# Designing a Minibinder for Proline Iminopeptidase, One Trial at a Time

The target is proline iminopeptidase from Pseudomonadota, in a sequence that may be a single domain of it.

Target sequence: MADRDPLTFGIAQRHLDALRQVFARHATIDQVLIFGSRARGTARPGSDIDLAVVAPQMTDAEFSTLWNEIDALPILFKIDLLHWDRITNPALKDNALRDGRPLGSPAPLQTKTTEHS

Starting binder, 77 residues: SRRRFYEKRVEKMPPFVEEVRQLVEETGDPLYERLLAEAEKLLELMKKAAASLSPESIARAEEAFRDFAEVQEEAGM

Predicted structure:
């Protein structure tokens, strides 16, 4: 199924672009992870978009700003946005670690021998 | 709660519906007209799900969401 690109996680490209533009405004973000059913490939109709931002330098105030910017987007899926470095629930952190996939640029045209680590 | 979940979706939908309505006005494109119709149908079914919480109302709202999302993707939105 062509629309099930692993780099899009079943999310329309315009939504990914909108999310990435918001994330790009926050230089404190090292990485954005998608986790949950979309990352596992088990998403069902109505599945949430579960995101975690890896941002050790991001303050709680900046995270609140980020959250409000994401919440204001015209995206009807529920978006759960977590600050990775502030997750206190061990089960939640383990799930994101186990399932998390980068919500970043597409992988290179093909995996090269330099891809390792 | 489940009621609050659908209420939140209902709160988010009117700004999106208005954006699609503007695209219909600006372009006259039949695909955006179809998207507007799907968005308005979805909004109505989400309101019914929020009021009823019956399994049937929830299933209809979820199916409408999938139909809407397919048209949204086809329209390039």
């Amino acid at each position: 199924m062509a629309d099930r690109d692993p780099l899009t996680f079943g999310i329309a490209q315009r939504h990914l672009d909108a999310l990435r533009q918001v994330f790009a405004r926050h230089a404190t973000i090292d990485q954005v992870l998608i986790f949950g059913s979309r990352a596992r490939g088990t998403a069902r109709p109505g599945s949430d978009i579960d995101l975690a931002v890896v941002a050790p330098q991001m303050t709680d105030a900046e995270f609140s700003t980020l959250w409000n910017e994401i919440d204001a987007l015209p995206i009807l899926f529920k978006i759960d946005l977590l600050h990775w470095d502030r997750i206190t629930n061990p089960a939640l952190k383990d799930n994101a670690l186990r399932d998390g996939r980068p919500l970043g640029s597409p992988a290179p045209l093909q995996t090269k021998t330099t891809e390792h680590s | 709660s489940r009621r609050r979940f659908y209420e939140k979706r209902v709160e988010k939908m009117p700004p999106f519906v208005e954006e699609v309505r503007q695209l219909v006005e600006e372009t006259g494109d039949p695909l955006y007209e179809r998207l507007l119709a799907e968005a308005e149908k979805l909004l109505e079914l989400m309101k019914k799900a929020a009021a009823s919480l019956s399994p049937e109302s929830i299933a209809r709202a979820e199916e409408a969401f999938r139909d809407f999302a397919e048209v949204q993707e086809e329209a390039g939105m």

Every structure and every binding outcome described here is a computer prediction; none has been measured in a laboratory.

## Helix 3, helix 2 and the binder's tail

Trial 1 makes three replacements in the binder's helix 3: E62P, F65H and E73Q. The starting design has no pose the model trusts, so the old contacts of these residues are unknown. Does trading two acids and an aromatic ring for proline, histidine and glutamine matter?

Prediction: binding is unchanged, and the starting design remains the incumbent. The variant has no reliable pose either, so contacts cannot explain the tie.

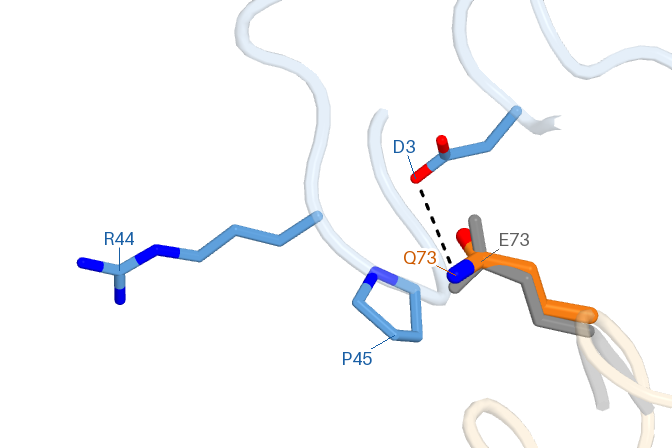
E73Q on the binder near target residues Asp3, Arg44 and Pro45, with the old side chain in gray, the new one in orange and the target's residues in blue. Dashes in these pictures mark polar contacts in a single prediction; only those that persist from model to model count as bonds in the text.

Trial 2 spreads its replacements over three helices: F5Y in helix 1, E33K in helix 2 and E56A in helix 3. The incumbent again offers no dependable contacts to compare. Can a hydroxyl on the ring at position 5, a reversed charge at 33 and a trimmed side chain at 56 shift the balance?

Prediction: affinity stays level, and the incumbent stands. Tyr5 only grazes the target's Lys78, while Lys33 and Ala56 hold no lasting contact, which may be why so little changes.

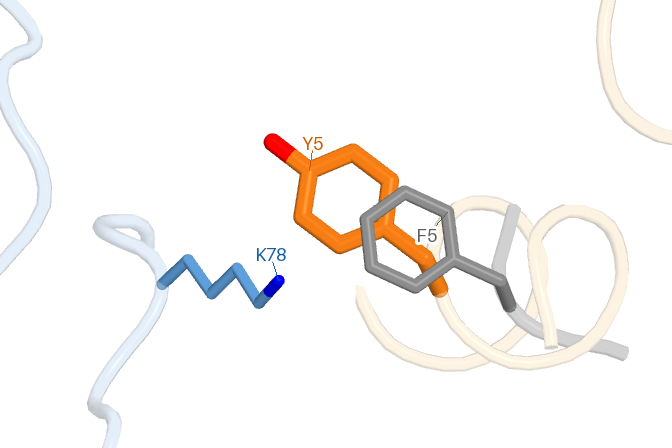
F5Y on the binder, beside the target's Lys78.

Trial 3 combines L42Y in helix 2, F65M in helix 3 and M77Q in the C-terminal tail. What the old residues touch is still unresolved. Will a new ring at 42, a lost ring at 65 and a polar tail end help?

Prediction: the set is computed to be unfavorable, and none of it is kept. With no trusted pose before or after, the contacts cannot say which replacement is responsible.

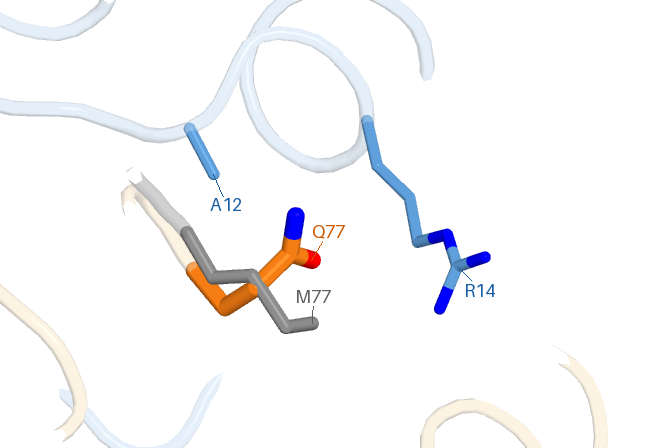
M77Q in the binder's tail, with target residues Ala12 and Arg14.

Trial 4 tries R9T in helix 1, F68V in helix 3 and G76Q in the tail. The first two shorten a side chain and the third adds one where glycine has none. Does the binder tolerate this?

Prediction: affinity is lower, and the incumbent is retained. Again there is no reliable pose to show why, and the three replacements cannot be separated.

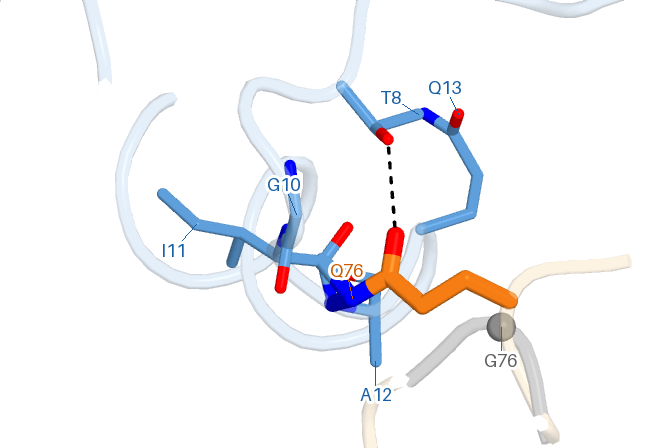
G76Q in the binder's tail, near target residues Thr8, Gly10, Ile11, Ala12 and Gln13.

Trial 5 changes two neighbors near the end of helix 3: Q72M and E73D. Their old contacts are unknown. One replacement swaps a polar side chain for a nonpolar one; the other keeps the negative charge but shortens its reach. Is that a useful pair?

Prediction: binding is improved, and both replacements are carried forward. Contacts can now be read: the binder's Met72 packs against the target's Phe77, and its Asp73 forms a salt bridge with the target's Arg4. Nonpolar methionine probably suits Phe77 better than glutamine does, though the pair shares the credit.

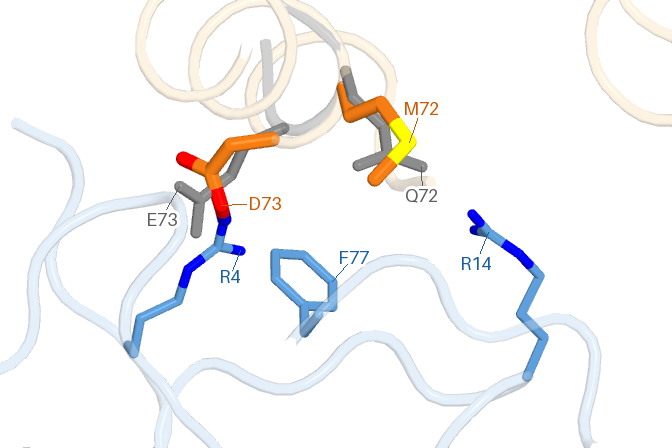
Q72M and E73D on the binder, with target residues Arg4, Arg14 and Phe77.

## Helix 1 along the target's Ile75 to Lys78 stretch

Trial 6 moves to helix 1 with R9Q, M13H and P15L. In the incumbent, the side chain of Arg9 hydrogen-bonds to the backbone of the target's Leu76, Met13 packs on that same leucine, and Pro15 has no steady contact. Can all three change together?

Prediction: affinity is much lower, and the incumbent is unchanged. The reliable pose disappears, so the loss cannot yet be assigned to one position.

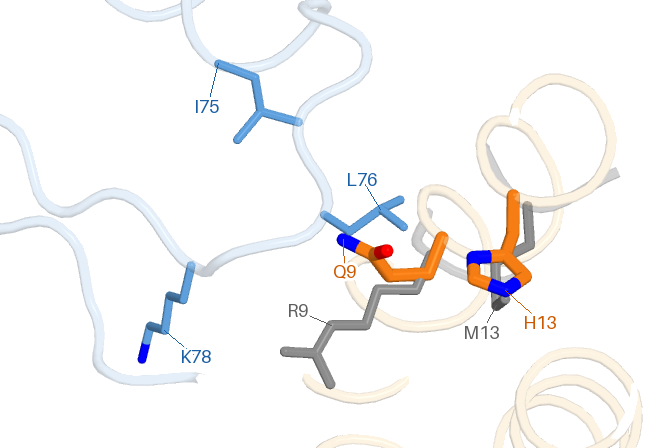
R9Q and M13H on the binder, facing target residues Ile75, Leu76 and Lys78.

Trial 7 repeats R9Q and M13H but leaves Pro15 in place. The old contacts are the same: Arg9 bonds to the backbone of the target's Leu76, and Met13 packs on it. How do the two replacements fare without P15L?

Prediction: binding is unchanged, and the incumbent stays. Gln9 makes only light contact with the target's Ile75 and Leu76, while His13 still packs on Leu76. Set beside trial 6, this points to P15L as the damaging step, at least in this company; since Pro15 touches nothing steadily, contacts do not explain why.

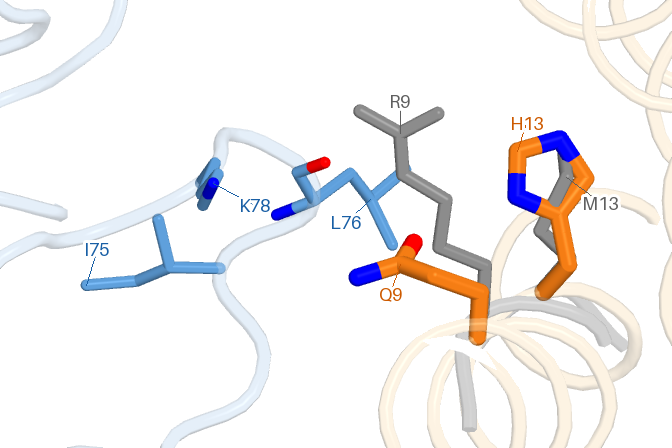
R9Q and M13H on the binder, with target residues Ile75, Leu76 and Lys78.

Trial 8 keeps Met13 and joins R9Q to two helix 2 replacements, K41R and M46E. Arg9 has its bond to the backbone of the target's Leu76; Lys41 and Met46 have no steady contact with the target. Is this a better setting for Gln9?

Prediction: the combination is computed to be favorable, and all three replacements join the incumbent. Gln9's side chain now makes the bond to Leu76's backbone, which suggests that a positive charge is not essential there. Elsewhere, the binder's Lys8 exchanges its salt bridge with the target's Asp71 for packing, and Met72 loses its packing on Phe77. The contacts do not account for the gain.

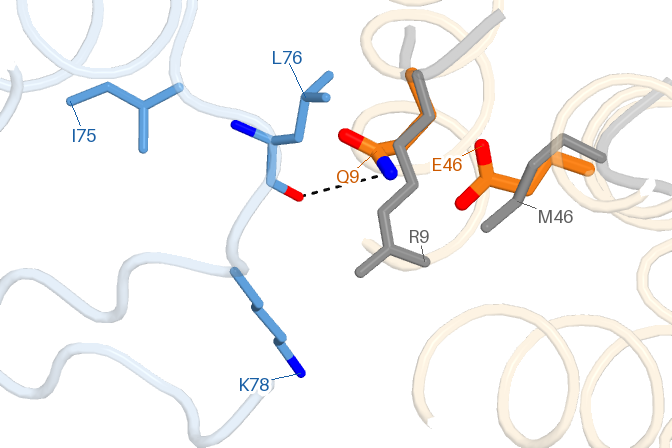
R9Q and M46E on the binder, with target residues Ile75, Leu76 and Lys78.

## Lys12, Phe65 and the residues around them

Trial 9 tests K12Y in helix 1, F65R in helix 3 and M77Q in the tail. Lys12's side chain hydrogen-bonds to the backbone of the target's Asp71, Leu73 and Ile75 and packs on Leu76. Phe65 packs on the target's Gly46, Leu76 and Phe77, and Met77's backbone bonds to the target's Arg14. Can other chemistry fill these places?

Prediction: binding is greatly reduced, and the incumbent holds. No trusted pose remains. Tyrosine lacks lysine's charge and arginine brings charge to a largely nonpolar patch, so either could plausibly hurt.

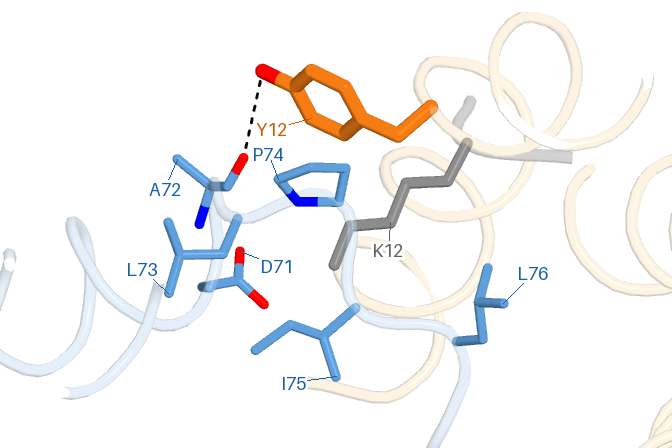
K12Y on the binder, surrounded by target residues Asp71 through Leu76.

Trial 10 is gentler on paper: Q9E, K12R and F65L. Gln9 and Lys12 both hydrogen-bond to the target's backbone, at Leu76 and at Asp71, Leu73 and Ile75 respectively, and Phe65 packs on Gly46, Leu76 and Phe77. Is it enough to keep the charge at 12 and a nonpolar side chain at 65?

Prediction: affinity is far lower, and nothing is carried forward. The pose is lost again. Leucine is smaller than phenylalanine and has no ring, which may leave the patch poorly covered, but Q9E and K12R are equally open to blame.

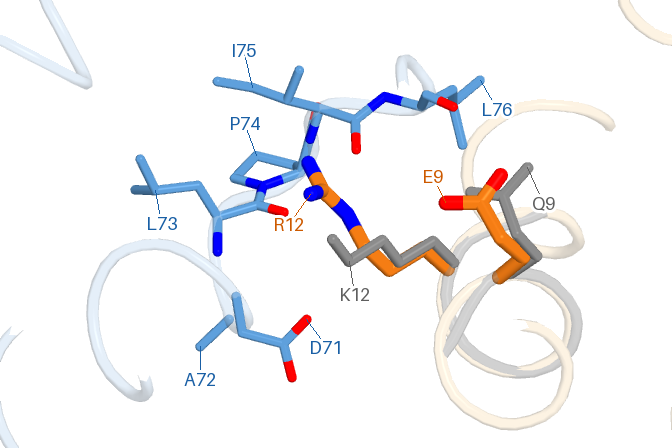
Q9E and K12R on the binder, near target residues Asp71 through Leu76.

Trial 11 pairs K12E with F5W in helix 1 and M72H in helix 3. Phe5 packs on the target's Lys78, Lys12 has its backbone bonds and its packing on Leu76, and Met72 lightly touches Arg14 and Phe77. Do larger or more polar rings at 5 and 72 make up for a reversed charge at 12?

Prediction: the set is computed to be strongly unfavorable, and the incumbent remains. Trp5 packs on the target's Phe77 and Lys78, and His72 on Phe77, yet Glu12 only skims the stretch from Asp71 to Leu76. The binder's Lys8 gains a bond to Ile75's backbone, while Gln9 loses its bond to Leu76 and Phe65 its packing there. A negative charge so near the target's Asp71 is a likely problem.

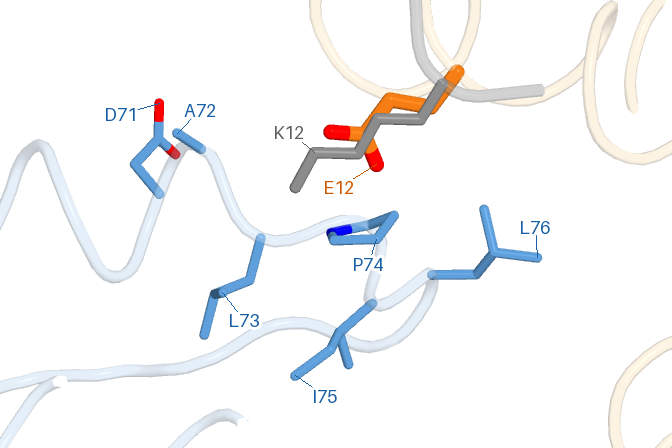
K12E on the binder, with target residues Asp71 through Leu76.

Trial 12 returns to K12R, now with F5L. Phe5 packs on the target's Lys78; Lys12 bonds to the backbone of Asp71, Leu73 and Ile75 and packs on Leu76. Can arginine and leucine stand in for them?

Prediction: binding is again greatly reduced, and neither replacement is kept. Arg12 bonds to the backbone of Asp71 and Ile75 but not Leu73, and Leu5 has no steady contact. The binder's Lys8 gains a salt bridge with Asp71 as its Arg4 loses one; Gln9's bond and Phe65's packing at Leu76 also go. Positive charge alone seems not to be enough at 12, though F5L may contribute.

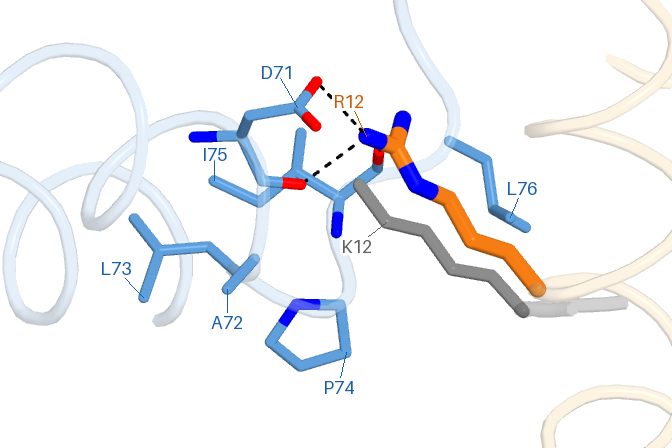
K12R on the binder, with target residues Asp71 through Leu76.

## Position 4 and the target's Asp71

Trial 13 introduces R4H in helix 1, S57D in helix 3 and G76H in the tail. The binder's Arg4 packs on the target's Trp67 and Asp71 and forms a salt bridge with Asp71. Ser57 and Gly76 have no steady contact. Is histidine an adequate partner for that aspartate?

Prediction: affinity is higher, and all three replacements enter the incumbent. His4 hydrogen-bonds to Asp71 and packs on it, Asp57 and His76 stay without steady contact, and Gln9 loses its bond to Leu76. Histidine may suit Asp71 because it is smaller yet still polar, but the trial does not isolate it.

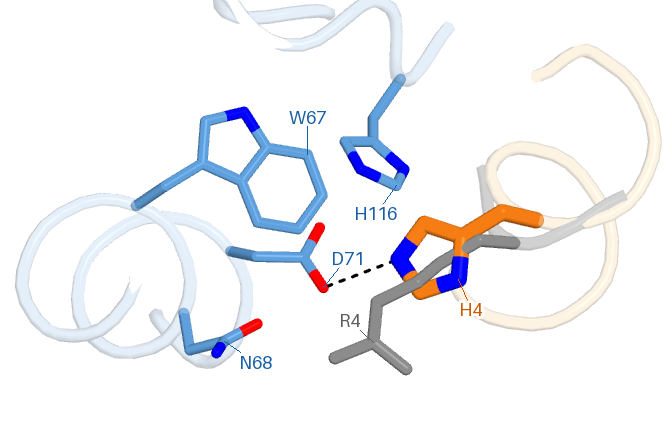
R4H on the binder, near target residues Trp67, Asn68, Asp71 and His116.

Trial 14 looks further along helix 1 with V10A and M13H. Val10 has no steady contact with the target, and Met13 packs on Leu76. Does trimming one and making the other polar do any harm?

Prediction: binding is reduced, and the incumbent stays. His13 still packs on Leu76 and Ala10 still touches nothing steadily, so the listed contacts do not explain the drop.

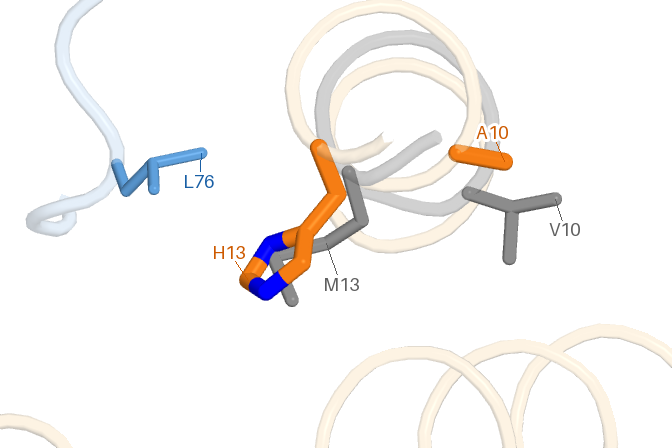
V10A and M13H on the binder, with the target's Leu76.

Trial 15 combines H4L, K12E and F65H. His4 bonds to and packs on the target's Asp71, Lys12 bonds to the backbone of Asp71, Leu73 and Ile75, and Phe65 packs on Gly46, Leu76 and Phe77. What follows when all three change character?

Prediction: affinity is much lower, and the incumbent is kept. The trusted pose vanishes. Leucine cannot hydrogen-bond to Asp71 through its side chain and glutamate should be repelled by it, though F65H may matter as well.

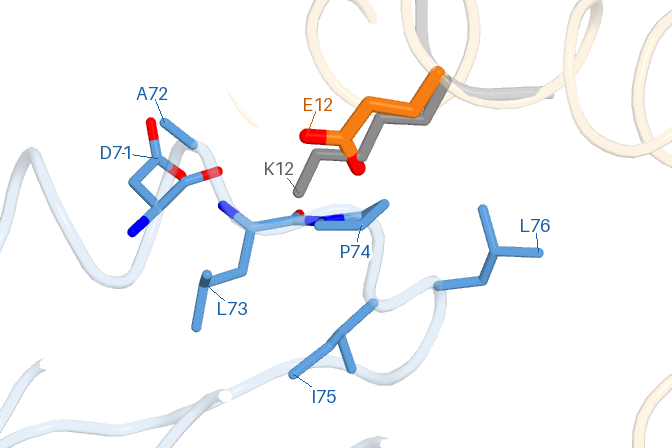
K12E on the binder, with target residues Asp71 through Leu76.

## The tail, with positions 4 and 12 revisited

Trial 16 brings K12W, R66L in helix 3 and M77E in the tail. Lys12 has its three backbone bonds, Arg66 sits near the target's Arg44 with the same charge, and Met77 lightly touches Ala12, Arg14 and His15. Could relief at 66 and an acid near Arg14 offset a bulky ring at 12?

Prediction: the set is computed to be highly unfavorable, and none of it is retained. No dependable pose survives. Tryptophan lacks lysine's positive charge, a plausible but unisolated cause.

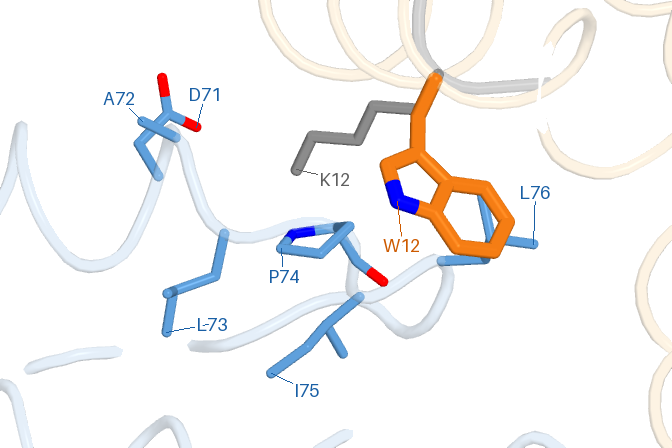
K12W on the binder, with target residues Asp71 through Leu76.

Trial 17 restores arginine with H4R and adds M13Q and M77L. His4 bonds to and packs on the target's Asp71, Met13 packs on Leu76, and Met77 has its light contacts with Ala12, Arg14 and His15. Does a full positive charge at 4 do better in this setting?

Prediction: binding is reduced, and the incumbent stands. Arg4 forms a salt bridge with Asp71 and packs on Trp67, Gln13 still packs on Leu76, and Leu77 lightly touches Ala12 and Arg14. Gln9 even regains its bond to Leu76's backbone. The contacts do not explain the loss.

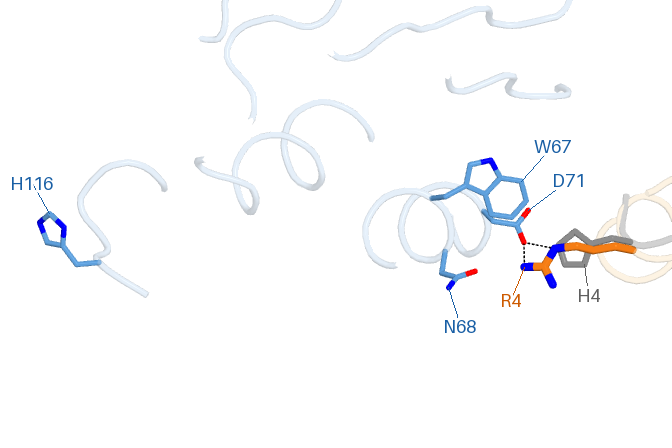
H4R on the binder, near target residues Trp67, Asn68, Asp71 and His116.

Trial 18 makes L42A and E44A in helix 2 and H76V in the tail. None of the three old residues has a steady contact with the target. Can smaller side chains on helix 2 and a nonpolar one in the tail make a difference?

Prediction: binding is improved, and all three replacements are carried forward. Val76 lightly touches the target's Arg4, Leu7 and Ala12. The binder's Asp73 shifts its packing from Pro45 to Leu7, and Met77's backbone gains a bond to His15. Nonpolar valine may suit Leu7 and Ala12, but the helix 2 changes could share the credit.

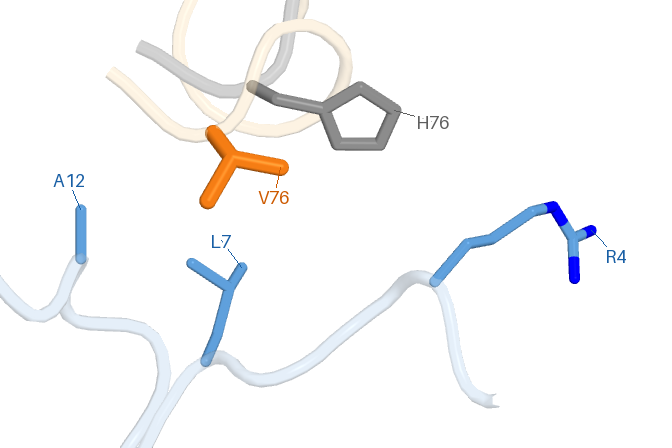
H76V in the binder's tail, with target residues Arg4, Leu7 and Ala12.

Trial 19 tests H4R once more, with M77F. His4 packs on the target's Trp67 and Asp71 and bonds to Asp71, while Met77's backbone bonds to His15. Do a stronger charge and a tail ring add anything?

Prediction: affinity is lower, and the incumbent is not replaced. Arg4 makes its salt bridge with Asp71 and packs on Trp67, and Phe77 keeps the backbone bond to His15. The salt bridge may simply not repay what histidine offers, although M77F changes too.

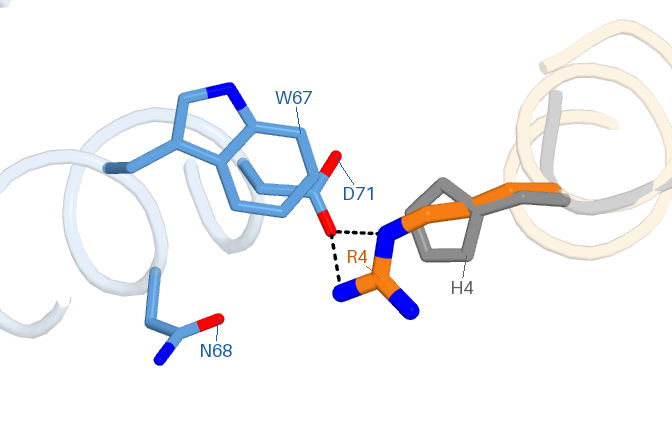
H4R on the binder, with target residues Trp67, Asn68 and Asp71.

## The overall best design

The best design is the one from trial 18, with a much higher predicted affinity than the starting binder. It carries R4H, R9Q, K41R, L42A, E44A, M46E, S57D, Q72M, E73D and G76V.

Final binder: SRRHFYEKQVEKMPPFVEEVRQLVEETGDPLYERLLAEAERALALEKKAAASLSPEDIARAEEAFRDFAEVMDEAVM

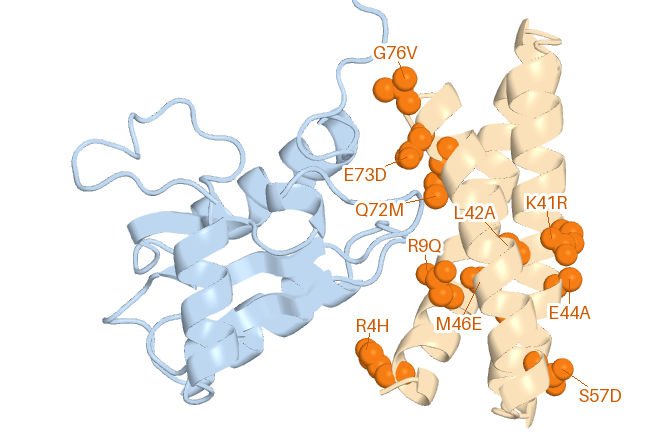
The whole final complex, with the target in pale blue, the binder in pale orange and the side chains that differ from the start as orange spheres.

## What this target wants from a binder

The predictions favor a binder that meets the target's 71 to 78 stretch with helix 1 and helix 3. Lysine at 12 is the clearest preference: tyrosine, arginine, glutamate and tryptophan all come with large predicted losses, though always beside other replacements. Its side chain serves the exposed backbone of Asp71, Leu73 and Ile75, and an acid there looks especially unwise.

Around it, the predictions favor nonpolar side chains: Phe65 and Met72 against the target's Phe77, Met13 and Phe16 against Leu76, and Phe5 against Lys78. Once the pose is reliable, arginine, leucine and histidine at 65 all appear in heavily losing trials, but each time with a change at 12. Position 13 is more forgiving, since histidine is neutral in one trial and part of a loss in another.

Near the target's Asp71, histidine at 4 and lysine at 8 are the favored partners. Arginine at 4 loses twice to histidine, both times alongside a change at 77. Glu19 pairs with the target's Arg14, an interaction no trial tests.

In the tail, a small nonpolar residue at 76 is favored, and no replacement of Met77 appears in an improved design. Leucine at 15 is best avoided. The helix 2 changes sit away from the target, and their share of the gains remains unknown.